# Designing an antibody Fv against a CaMKII association-domain protein

The target is a calcium/calmodulin-dependent protein kinase II association-domain protein from the Terrabacteria group.

Target sequence (residues cited without a prefix): MANNPGTTEEEIWNTLHRHLHSVFSRDVATYKATTGEDLSLYEWFITPHRQDGLDFHFFMIKHGWAGTDANFRYDLWEPRLQLYGTPGAETTAVVSYTFMLSVATADETITHRQHNESRVLIKGEHGWQIVHVHKSPSWAAPYQAG

Starting Fv (heavy chain H: and light chain L:, each numbered sequentially): VH: QVQLQESGPGLVKPSETLSLTCTVSGFITDEDLFHWVRQAPGKGLEWLGVIFYSGYTQYNTPFTSRLTISVDTSKNQFSLKLSSVTAADTAVYYCARSDIDDGAHWGQGTLVTVSS VL: EIVLTQSPDFQSVTPKEKVTITCRASQSVSDFLHWYQQKPDQSPKLLIKHVSTLESGIPSRFSGSGSGTDFTLTINSLEAEDAATYYCQQEKGFPFTFGQGTKLEIK

All structures and outcomes here are computed rather than measured, and real binding may differ.

## Design 1: L:F32S

L:F32S in the binder is expected to raise affinity for the target. The CDR-L1 phenylalanine rests against H63, whereas serine hydrogen-bonds to both its side chain and its backbone. Next door, L:D31 gains a salt bridge with R26, although CDR-L3 gives up hydrogen bonds to H63. The histidine seems to prefer a small, neutral, polar partner here. This design becomes the template for further mutations.

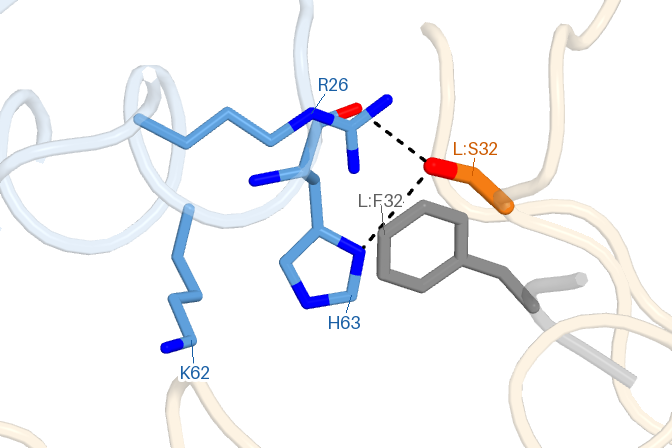
L:F32S beside R26, K62 and H63, with the old side chain gray, the new one orange and target residues blue. In every panel, a dashed line is a polar contact in that particular model; only those that persist from model to model count as bonds in the text.

## Design 2: L:S32D

For L:S32D, the predicted consequence for complex formation is a large loss. The variant cannot be placed reliably on the target, so we cannot say what replaces serine's hydrogen bonds to H63. Aspartate lacks the hydroxyl donor and adds a negative charge beside L:D31, either of which could matter. The template keeps serine.

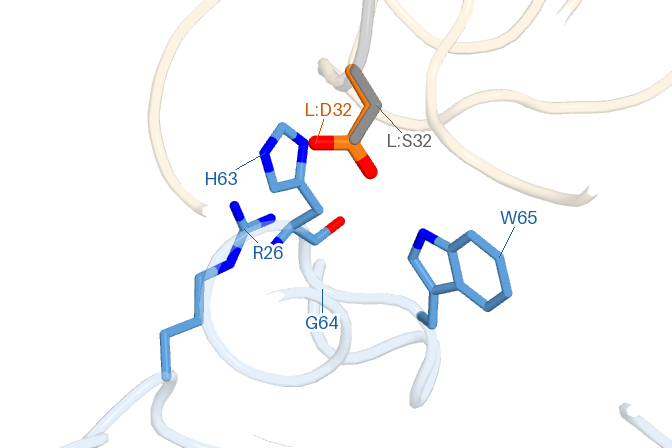
L:S32D laid onto the template's pose, with R26, H63, G64 and W65.

## Design 3: H:L33Y

The H:L33Y mutation is predicted to boost affinity. Both leucine and tyrosine at this CDR-H1 position lie against F59, on a target helix, and the aromatic ring may fit that phenylalanine better. Nearby, H:E31 picks up contact with F58, while several light-chain hydrogen bonds rearrange, so the benefit may not be wholly local. Tyrosine is carried forward.

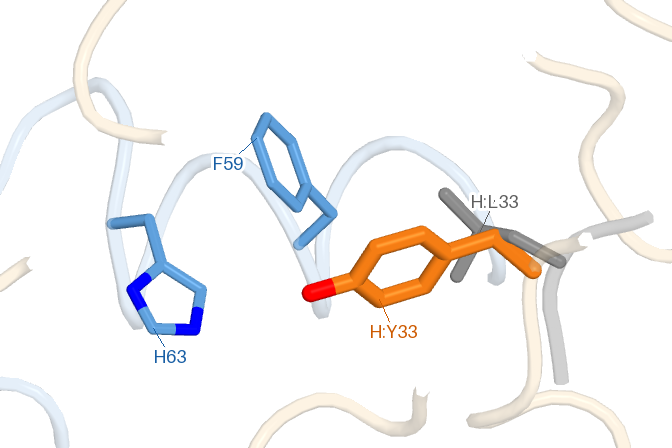
H:L33Y with F59 and H63 of the target.

## Design 4: H:Y53K

Consider H:Y53K, in CDR-H2. Relative to the template, predicted affinity is raised. Lysine keeps the main-chain hydrogen bond to D55 and gives up tyrosine's packing there, while H:D30 and H:F52 close in on that aspartate. No salt bridge to lysine appears, but its positive charge may ease the approach of the like-charged H:D30 and D55. Lysine joins the template.

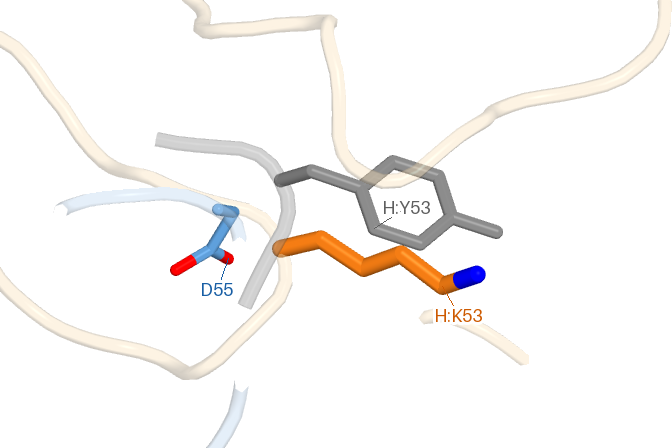
H:Y53K next to the target's D55.

## Design 5: H:F52L

H:F52L is expected to lower affinity for the target. This CDR-H2 phenylalanine spans D55, F56 and F59, but leucine misses F56. The binder also shifts, losing the H:D101 salt bridge with K62 and the H:I100 backbone hydrogen bond to H63. The full ring probably helps seat the helix, and it is retained.

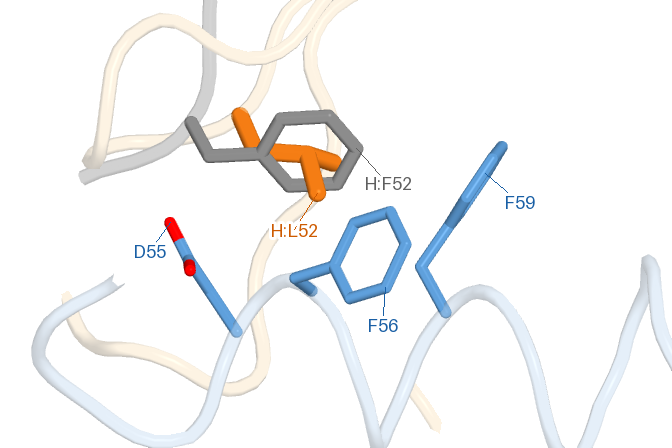
H:F52L facing D55, F56 and F59.

## Design 6: L:S32M

With L:S32M, the modelled consequence for binding is a large loss. Methionine still touches H63 but lacks serine's hydrogen bond, and the bond from the H:I100 backbone to H63 also goes. New CDR-L3 contacts with H63 and W65 apparently do not compensate. Serine stays.

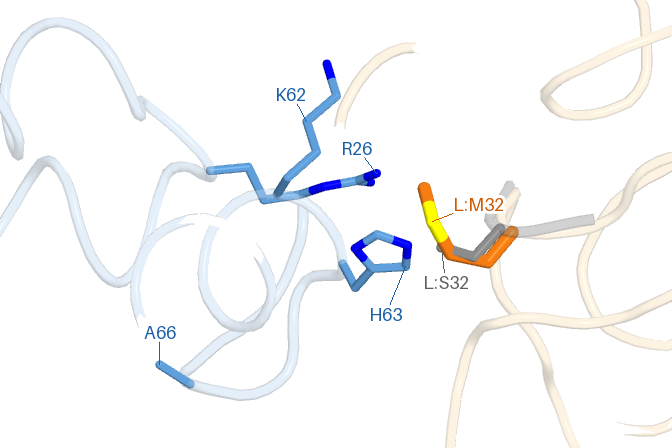
L:S32M among R26, K62, H63 and A66.

## Design 7: H:K53R

The H:K53R mutation leaves predicted affinity about where it was. Arginine makes the same backbone hydrogen bond to D55 and preserves the positive charge, which may be why the two are interchangeable. The close approach of the H:D30 and D55 charges disappears without evident benefit. The template keeps lysine.

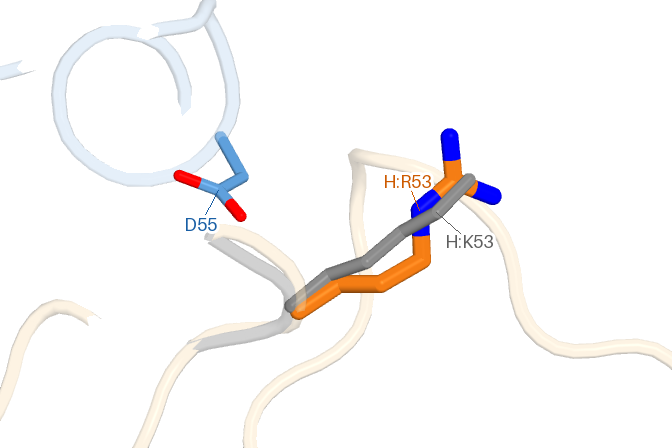
H:K53R alongside D55.

## Design 8: L:F94I

Take L:F94I, in CDR-L3. Compared with the template, computed affinity is sharply lowered. Phenylalanine covers F56 and F59. Isoleucine keeps F59 but leaves F56 for H63 and G64 as the binder changes position, and H:D30 and H:E31 come away from F58. As in design 5, an aliphatic side chain seems unable to hold the pose that a ring supports. The mutation is dropped.

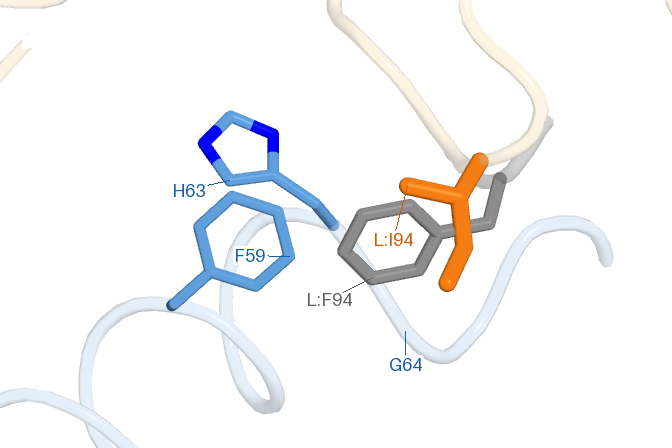
L:F94I with F59, H63 and G64, the earlier binder laid onto the new pose.

## Design 9: L:K92E

L:K92E is expected to lower affinity greatly. The CDR-L3 lysine hydrogen-bonds to the G64 backbone and lies against A66, whereas glutamate only grazes H63, G64 and G67. Its neighbour L:E91 also loses its hydrogen bond to H63. A carboxylate cannot donate to a backbone carbonyl, which plausibly loosens this edge of the interface. Lysine remains.

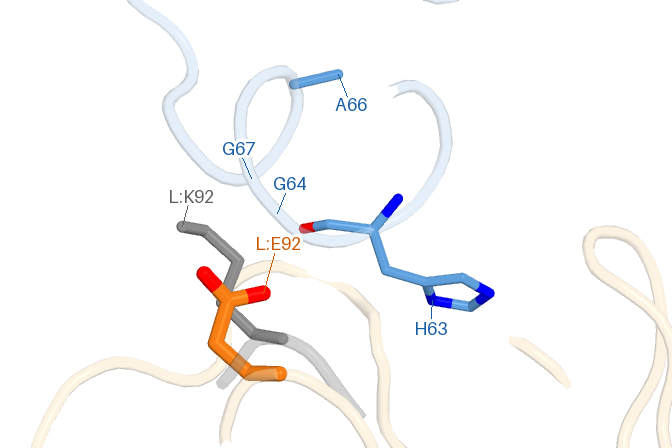
L:K92E near H63, G64, A66 and G67.

## Design 10: L:E91F

The predicted effect of L:E91F on complex formation is a loss. Glutamate at this CDR-L3 position both touches H63 and hydrogen-bonds to it, while phenylalanine offers only packing. L:S32 loses its hold on H63 as well, suggesting that the two polar residues work together. Glutamate is kept.

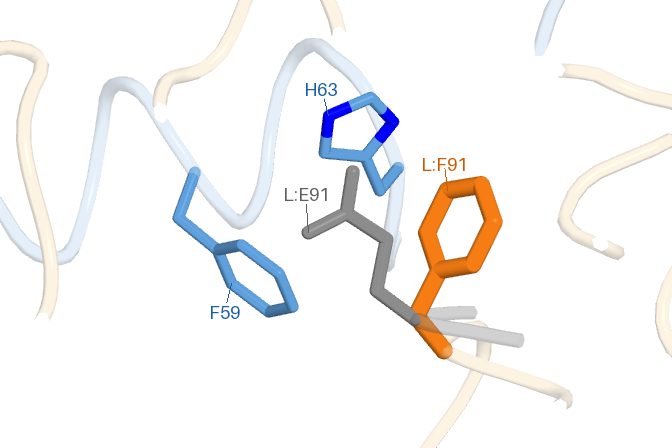
L:E91F beside F59 and H63.

## Design 11: L:S32F

The L:S32F mutation, a return to the starting residue, is predicted to compromise affinity severely. The ring meets H63 without serine's hydrogen bond. In CDR-H3, H:I100 loses V28, F58 and its bond to H63, although H:D102 gains polar contacts with K62 and H63. Bulk here seems to disturb both chains' fit, and the template is unchanged.

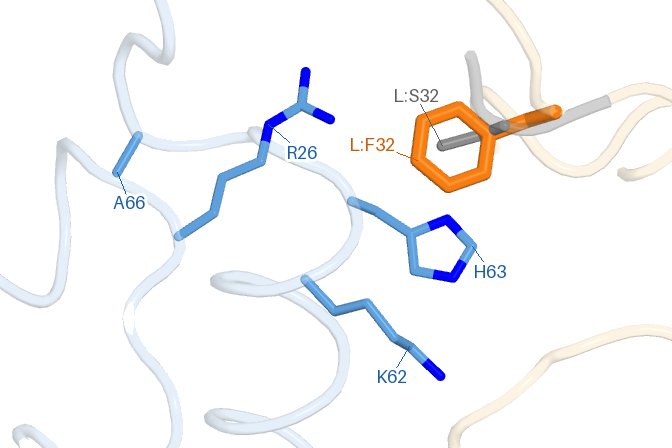
L:S32F with R26, K62, H63 and A66.

## Design 12: L:S30N

Consider L:S30N, in CDR-L1. Modelled affinity is neither clearly raised nor lowered. Serine touches A66, asparagine touches G67 instead, and L:K92 loses its own contact with A66. The exact packing on this target loop appears to matter little. The template retains serine.

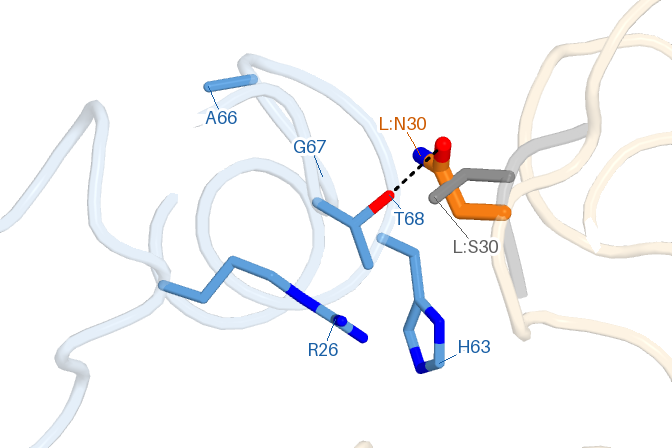
L:S30N near A66, G67 and T68.

## Design 13: H:Y56F

H:Y56F is expected to leave affinity essentially intact. The CDR-H2 ring still lies on T47 and F56 and now also reaches I46 and Q51, while L:S32 loses its packing against H63. The hydroxyl looks dispensable, but removing it brings no clear advantage, so tyrosine stays.

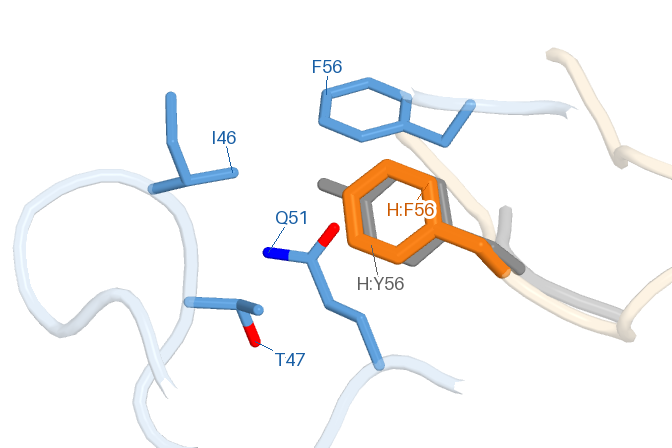
H:Y56F among I46, T47, Q51 and F56.

## Design 14: L:E91M

For L:E91M, the computed consequence for binding is a large loss. Methionine only brushes F59 and H63, giving up glutamate's hydrogen bond and close fit with the histidine. H:I100 also loses V28 and its backbone bond to H63. Together with design 10, this suggests that a hydrophobic side chain cannot replace the polar contact. The mutation is not kept.

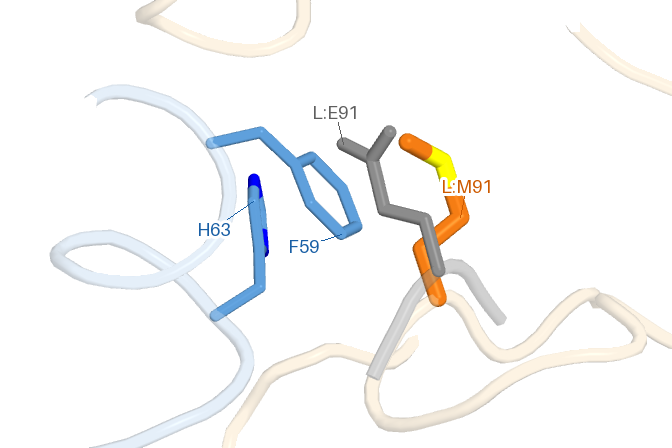
L:E91M with F59 and H63.

## The final design and what the target wants

The best is design 4, which combines L:F32S, H:L33Y and H:Y53K and is predicted to bind far better than the starting Fv, through a confidently modelled interface.

Final sequence: VH: QVQLQESGPGLVKPSETLSLTCTVSGFITDEDYFHWVRQAPGKGLEWLGVIFKSGYTQYNTPFTSRLTISVDTSKNQFSLKLSSVTAADTAVYYCARSDIDDGAHWGQGTLVTVSS VL: EIVLTQSPDFQSVTPKEKVTITCRASQSVSDSLHWYQQKPDQSPKLLIKHVSTLESGIPSRFSGSGSGTDFTLTINSLEAEDAATYYCQQEKGFPFTFGQGTKLEIK

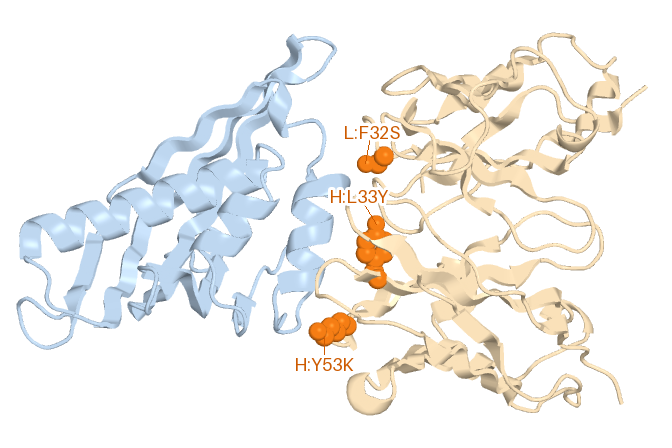
The final complex, with the target pale blue, the binder pale orange and the side chains from L:F32S, H:L33Y and H:Y53K as orange spheres.

The predictions favor aromatic side chains against the target's helical F56 and F59. H:Y33, H:F52 and L:F94 each outperform the aliphatic alternative tried, and either tyrosine or phenylalanine serves at H:56. Beside D55, they favor lysine or arginine at H:53.

Around H63 and G64, they favor hydrogen-bonding side chains: a small, neutral serine at L:32, glutamate at L:91 and lysine at L:92. The more tolerant L:30 accepts serine or asparagine.

Other modelled contacts were never tested by mutation. These include H:S54 with D55, L:F96 with F59, H:I100 with V28, F58, K62 and H63, and the salt bridges from H:D101 to K62 and from L:D31 to R26.

For predicted affinity, the changes to avoid are trading the rings at H:52 or L:94 for aliphatic side chains, putting bulky hydrophobic residues at L:32 or L:91, and introducing negative charge at L:32 or L:92.